Side-chain preferences of a minibinder against a Flavobacteriaceae cytochrome c

The target is a mono/diheme cytochrome c family protein from Flavobacteriaceae, or possibly one domain of it: MRLYLIVLLIIEYFSFSQNPYSTRDSKNYLSAERTITDTTLTKSIKRGAIIYADFCVQCHMENGDGVRNTYPPLAKADFLLTNKQESIRAIKYGIKGKITVNGGIYNSTMPPLGLYDDEVADVMNYISNSWGNTSKLVTEKDVQLINN

The starting design is an 80-residue minibinder: MSDFFKKYSPMKLYQRLAAMDAEQAEALYDEILELSAGNPSLSLQYSKIVLAQLRDLHGGNPDFEPIIERVEAKIEELKQ

The predicted pose of the binder on its target:
């Protein structure tokens, strides 16, 4: 009788505790990880919007369309969306010379902006997820790895 | 929100610094520090802009080495 009660208590304990060890815990972990990543991206985009308004909007415009023949678009821009490392490098160090964006040729100078690597990541996340653009999170570490 | 950003946008600074000698660059940096003196974060931000642009435009020119070193030292001071 006493051993049977101990076994029953262990079974009820495991049944009550099964939530910590269940497949649901794995799902909750993956869901939480995705939620944290989405929140991180959303916060980065919000910070990046402020940086864009301060440093980028004079040339690339509020709508990201740039200026035809002068300043390339960022909205739906093939260069931005397919050349992420070069886009990061352009923000970090500036860019000179000819580039092609959506079939248009641009030969203007983009000056260095003096941004910290976390600020470069934030503005990259803003422009890469604005105006119909969609892209994955850029981290400060991703920016740190990009050299001139 | 700052009228400072409208007057000293990165593009406007770049165009000015590109046309300046080292003495003129010193005077521009003095002006930036004076106008941003009440805001250490703004002083730091614009010191970083000026440094990045001086290195791009005038890196390797010995006439500009003193202003580059001055701005580097100021950034380290402002980080404290």
């Amino acid at each position: 009788m006493r051993l049977y009660l101990i076994v029953l208590l262990i079974i009820e304990y495991f049944s009550f505790s099964q939530n910590p060890y269940s497949t649901r815990d794995s799902k909750n972990y993956l869901s939480a990880e995705r939620t944290i990543t989405d929140t991180t991206l959303t916060k980065s985009i919000k910070r990046g919007a402020i940086i864009y308004a301060d440093f980028c909007v004079q040339c690339h415009m509020e709508n990201g369309d740039g200026v035809r023949n002068t300043y390339p678009p960022l909205a739906k821009a093939d260069f931005l969306l397919t050349n992420k490392q070069e886009s990061i490098r352009a923000i970090k160090y500036g860019i000179k010379g000819k580039i092609t964006v959506n079939g248009g040729i641009y030969n203007s100078t983009m000056p260095p902006l003096g941004l910290y690597d976390d600020e470069v990541a934030d503005v990259m996340n803003y422009i890469s997820n604005s105006w119909g653009n969609t892209s994955k999170l850029v981290t400060e570490k991703d920016v740190q790895l990009i050299n001139n | 929100m700052s009228d400072f950003f409208k007057k000293y946008s990165p593009m406007k600074l770049y165009q000015r610094l590109a046309a300046m000698d080292a003495e003129q660059a010193e005077a521009l940096y003095d002006e930036i520090l004076e106008l941003s003196a009440g805001n250490p974060s703004l002083s730091l931000q614009y010191s970083k802009i000026v440094l990045a642009q001086l290195r791009d435009l005038h890196g390797g020119n010995p006439d500009f080495e003193p202003i580059i070193e001055r701005v580097e030292a100021k950034i380290e001071e402002l980080k404290q």

The site on the target combines helical residues, including D54, F55, Q58 and E119, with loop residues, chiefly K96 and the stretch from T109 to Y116. The binder meets it with F5 from helix 1, P10, M11 and Y14 from helix 2, and one face of helix 4. Every structure and binding effect described here is computed rather than measured. Each candidate introduces one or more swaps into the incumbent, the best binder so far.

(1) M1F+Y14K alters the binder's first residue, which has no lasting contact, and Y14, which hydrogen-bonds to target K96 and lies against T109, P111 and P112. This variant is predicted to bind far more weakly than the incumbent. No reliable pose emerges. Loss of the tyrosine's contacts is the likelier cause, though neither swap is isolated.

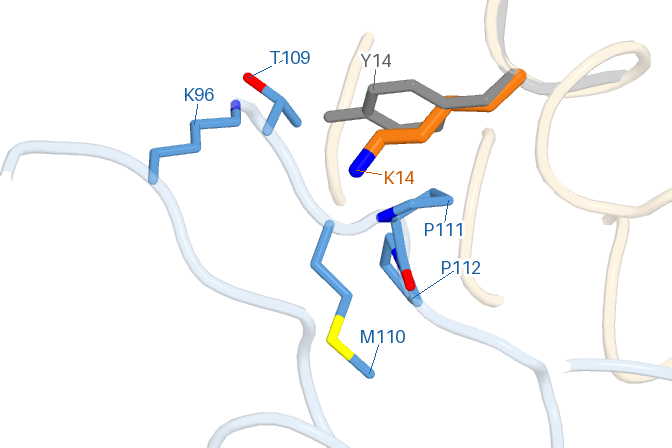
Y14K laid onto the earlier pose, with the old side chain gray, the new one orange, and target K96 and T109 to P112 blue. In every panel, a dashed line is a polar contact in that particular model; the description keeps to bonds found in a majority of the models.

(2) K6F+K48L replaces a helix 1 lysine with no stable contact and a helix 4 lysine that touches target G114 and Y116 and pairs with E119. Relative to the incumbent, it is expected to bind about the same and is not kept. F6 finds no partner, while L48 retains the packing without the salt bridge, suggesting that this charge pair is dispensable here.

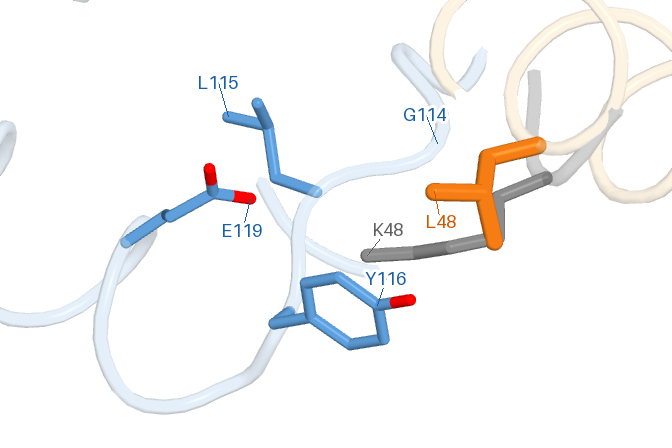
K48L beside target G114, L115, Y116 and E119.

(3) K48Q+D56R changes the same helix 4 lysine and D56, further along that helix, which forms a salt bridge with target K96 and rests on P112. The pair is predicted to worsen binding sharply. The binder cannot be placed with confidence, but arginine would plausibly repel the lysine that aspartate attracts.

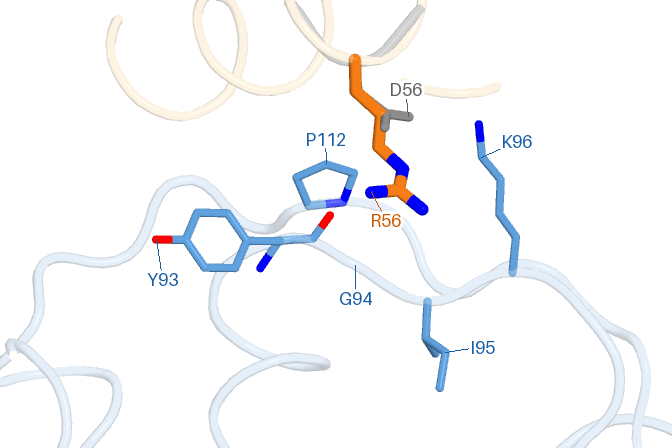
D56R laid onto the earlier pose, near target Y93, K96 and P112.

(4) Y14W+K48F enlarges the ring lying on target P111 and P112 and removes the lysine paired with target E119. Our model suggests that this greatly hinders recognition. No dependable pose results. Tryptophan may be too bulky for the tyrosine's place, although F48 could also be responsible.

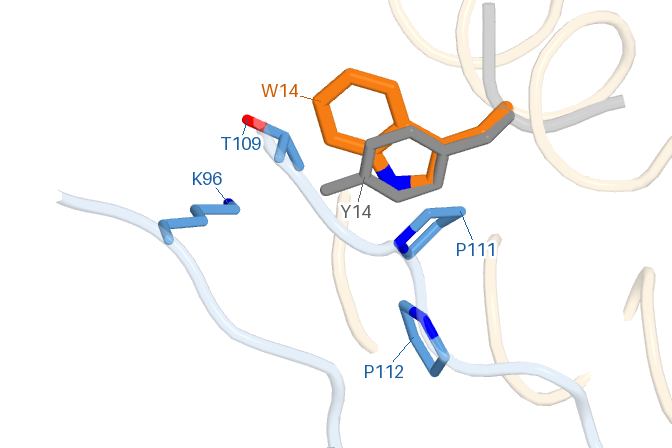
Y14W with target K96, T109, P111 and P112.

(5) I49L moves the branch point of a helix 4 side chain that rests against target F55. The variant is predicted to show stronger binding, and it becomes the incumbent. L49 contacts target L113 instead. Since the two side chains match in size and are both nonpolar, the gain probably comes from shape.

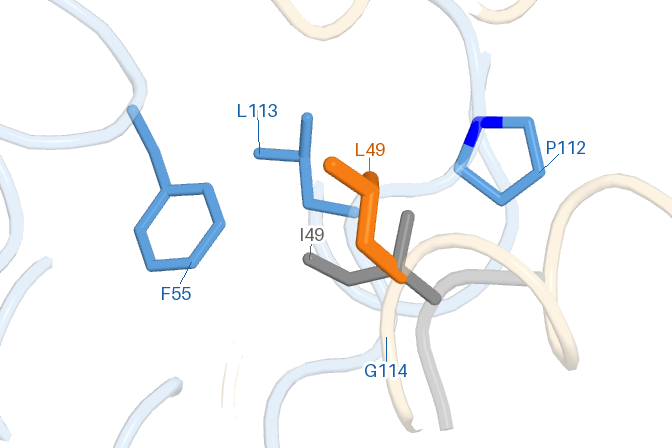
I49L among target F55, P112, L113 and G114.

(6) S9D puts a charge on a binder loop residue that grazes target Q58. Relative to the incumbent, its computed binding is about the same, and serine stays. D9 sits more fully against Q58, but this contact apparently adds little.

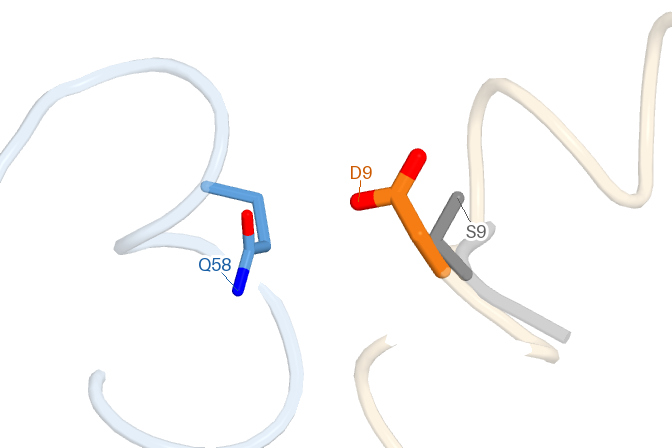
S9D beside target Q58.

(7) Consider K48L+D56E, which alters the binder's salt-bridge partners for target E119 and K96. It is expected to worsen binding greatly, and it yields no trustworthy pose. Because K48L is tolerated in candidate 2, suspicion falls on D56E: the charge is preserved, but a longer side chain may misplace it.

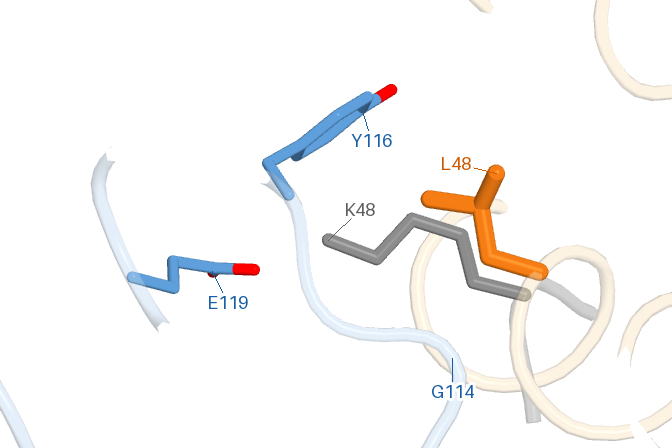
K48L with target G114, Y116 and E119.

(8) F5V+K48Q shrinks the helix 1 residue lying against target D54 and replaces the lysine at target G114, Y116 and E119. Our model suggests that this severely hinders recognition. V5 hardly reaches D54, while Q48 touches and hydrogen-bonds to Y116 but loses G114 and E119. Reduced contact at either position could account for the decline.

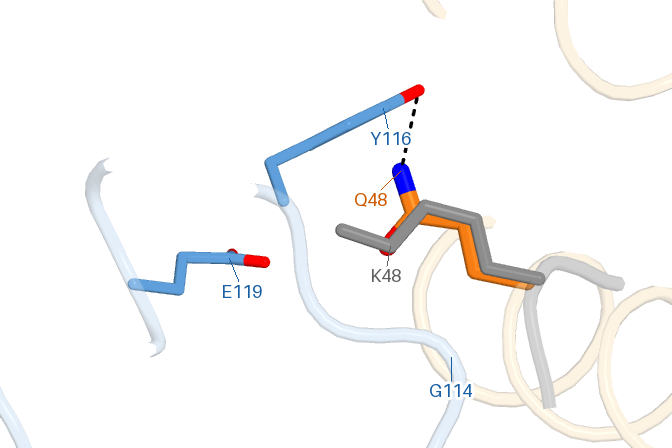
K48Q near target G114, Y116 and E119.

(9) Q45R+K48R changes the helix 4 glutamine resting on target F55 and the lysine paired with target E119. The variant is expected to show stronger binding than the incumbent, and both swaps are carried forward. R45 keeps F55 and takes over the salt bridge, while R48 lies against target Y116 and hydrogen-bonds to it and to the G114 backbone. Arginine's reach and multiple donors may permit this division of labor, though neither swap can be credited alone.

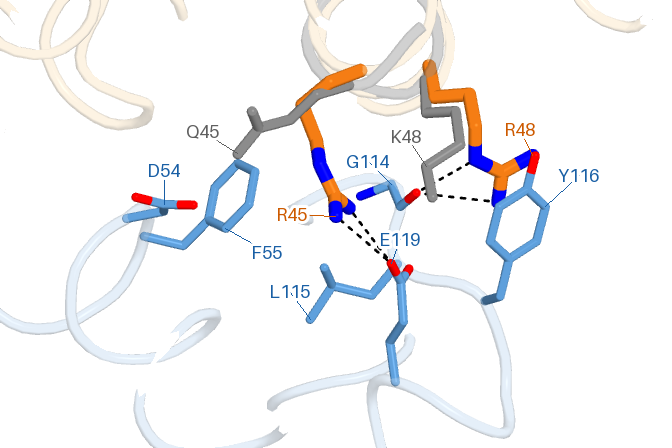
Q45R+K48R with target F55, G114, Y116 and E119.

(10) L44H+D56I replaces a helix 4 leucine that skims target Y116 and the aspartate at target K96 and P112. Relative to the incumbent, it is predicted to bind worse. The binder adopts a different pose, with H44 still marginal and I56 against target P111 and L113. Losing the K96 salt bridge may remove an anchor that sets the orientation.

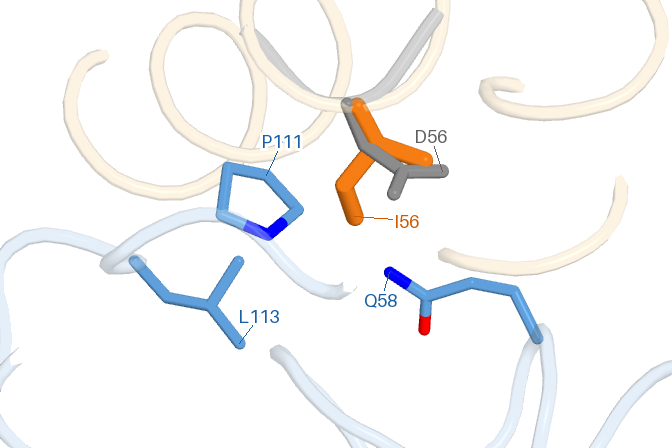
D56I near target Q58, P111 and L113, with the old binder laid onto the new pose.

(11) Consider K6H+Y14L, which changes a lysine now brushing target Q58 and the tyrosine spanning target K96, T109, P111 and P112. Predicted binding falls steeply. H6 remains peripheral and L14 reaches only P111, although binder Y46 gains contact with target F55. Leucine probably cannot replace the broad ring and its hydroxyl.

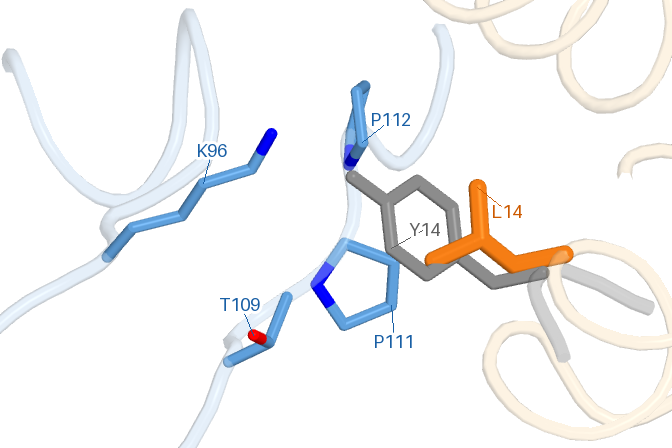
Y14L facing target K96, T109, P111 and P112.

(12) R45A truncates the arginine that engages target F55 and E119. Our model suggests that recognition is essentially unaffected, and R45 stays. A45 has no lasting contact, but binder R48 picks up the E119 salt bridge while giving up its hydrogen bond to target G114. This rearrangement may cushion the loss.

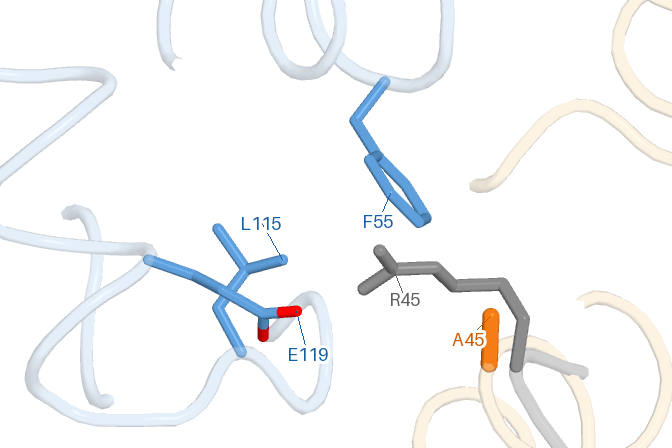
R45A with target F55, L115 and E119.

(13) R45L+Q53N replaces that same arginine and shortens a helix 4 glutamine now in faint contact with target P111 and P112. The variant is expected to show weaker binding than the incumbent. L45 keeps target F55, N53 stays marginal, and binder R48 again takes up target E119. Since alanine is tolerated at 45, these contacts do not explain the decline.

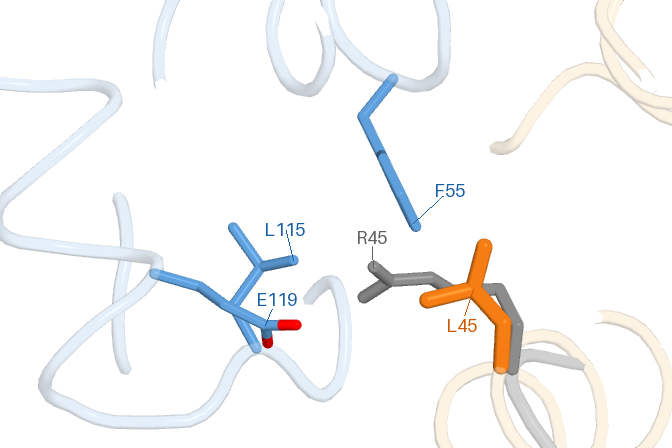
R45L beside target F55, L115 and E119.

(14) S9I+Y14E removes two binder hydroxyl groups, from the serine now hydrogen-bonded to target Q58 and the tyrosine bonded to target K96. Relative to the incumbent, its modelled binding is far worse. I9 rests on Q58, E14 touches only target P111, and binder R48 gains a hydrogen bond to the target L115 backbone. Glutamate forms no salt bridge with K96 and seems a poor substitute for a ring over prolines, though S9I may contribute.

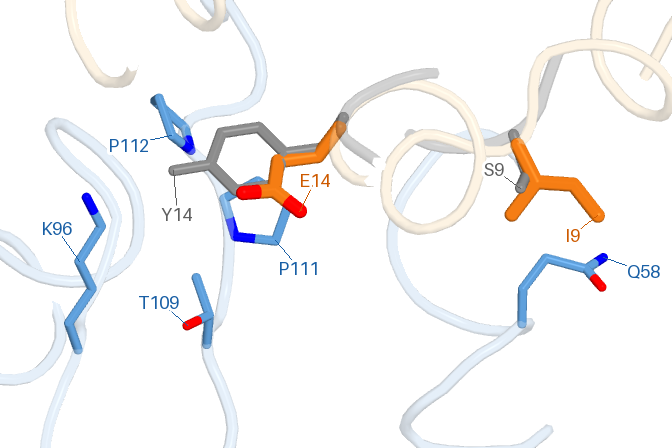
S9I+Y14E with target Q58, K96, T109, P111 and P112.

(15) Consider Q53N alone, which shortens the amide at the edge of target P111 and P112. It is expected to leave binding about the same and is not adopted. N53 keeps the faint contacts, while binder R48 gains packing against target G114 and binder Y14 loses its hydrogen bond to target K96. The decline in candidate 13 therefore seems to require R45L, alone or in combination.

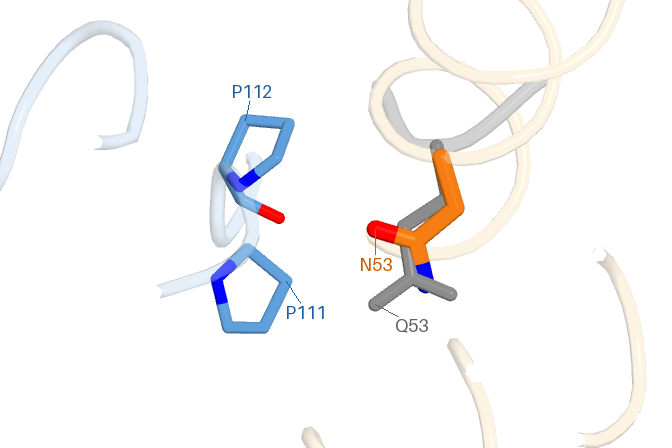
Q53N beside target P111 and P112.

(16) Y14I+Q53M places aliphatic side chains at two positions facing target P111 and P112, where tyrosine lies close and glutamine makes only light contact. Our model suggests that this strongly hinders recognition. Both I14 and M53 touch only P111. The lost ring is again the likely cause, although methionine is not tested separately.

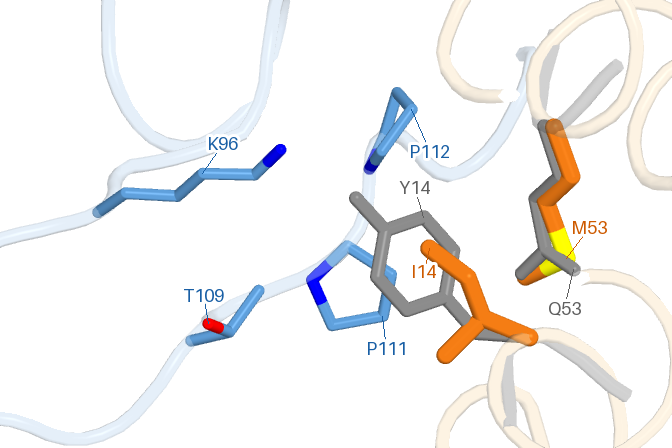
Y14I+Q53M with target K96, T109, P111 and P112.

(17) M1D+L49I changes the terminal methionine, now against target Q58, and returns the leucine on target L113 to isoleucine. The variant is predicted to show stronger binding, and it becomes the incumbent. D1 has no stable contact, I49 returns to target F55, and binder R48 gains packing on target G114 and a hydrogen bond to the L115 backbone. Since leucine is favored in candidate 5, either the preference at 49 depends on the neighboring arginines or M1D supplies the gain.

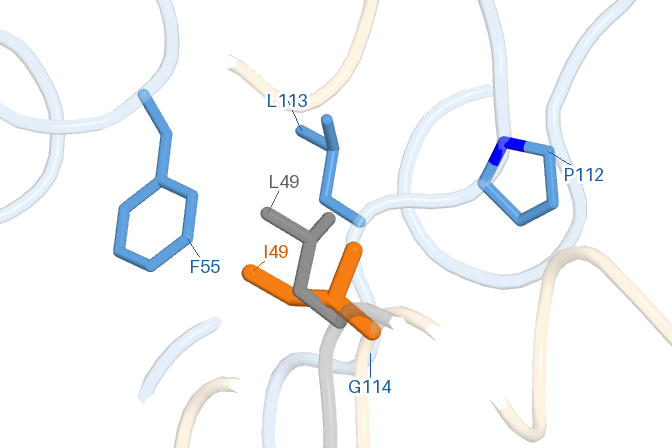
L49I among target F55, P112, L113 and G114.

(18) D1M+V50A restores the methionine and trims a helix 4 valine, and neither old residue holds a steady contact with the target. Relative to the incumbent, it is expected to bind worse. The new residues also stay clear of the target, so the contacts offer no explanation. An effect on the binder's own fold is possible.

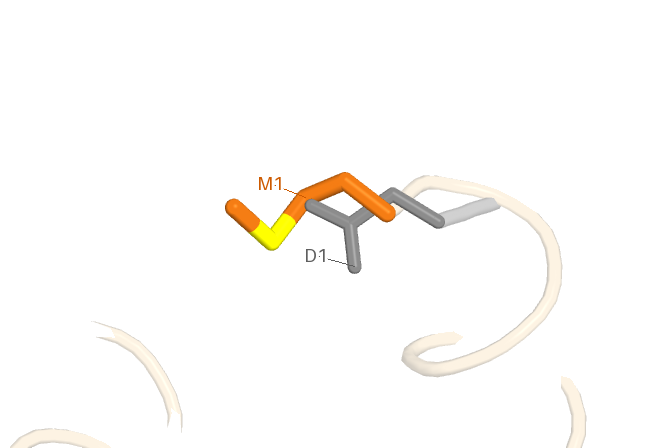
D1M, with no target residue near enough to be drawn.

The best design overall is candidate 17, which differs from the start by M1D+Q45R+K48R and is predicted to bind far better, with a confidently modelled interface: DSDFFKKYSPMKLYQRLAAMDAEQAEALYDEILELSAGNPSLSLRYSRIVLAQLRDLHGGNPDFEPIIERVEAKIEELKQ

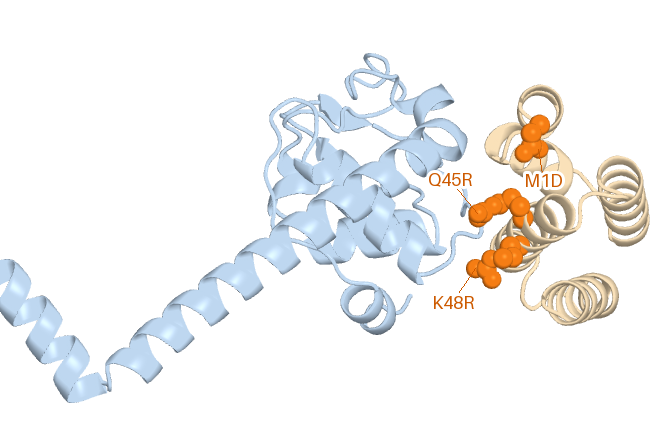
The whole final complex, with the target pale blue, the binder pale orange and the side chains that differ from the start as orange spheres.

The predictions favor a binder that covers the target's P111 and P112 while engaging K96, using tyrosine at binder position 14 and aspartate at 56. The tyrosine's ring may matter more than its hydrogen bond, which candidate 15 loses without evident cost. Binder P10, M11, A52 and Q53 complete the cover over target P111 to L113, with asparagine tolerated at 53, and binder F5 rests on target D54.

Around target G114 to E119, the predictions favor arginine at binder position 48, which lies on Y116 and donates hydrogen bonds to the loop backbone, together with arginine at 45 for F55 and E119. Alanine is tolerated at 45 with R48 present. Position 49 suits a branched hydrophobic residue whose best shape may depend on context, and D1 accompanies the best design without a direct interface role. The changes to avoid are replacing Y14, lengthening D56 or altering its charge, and the pairs F5V+K48Q, R45L+Q53N and D1M+V50A. All of these cautions rest on double swaps, so the blame assigned to any one position is an inference.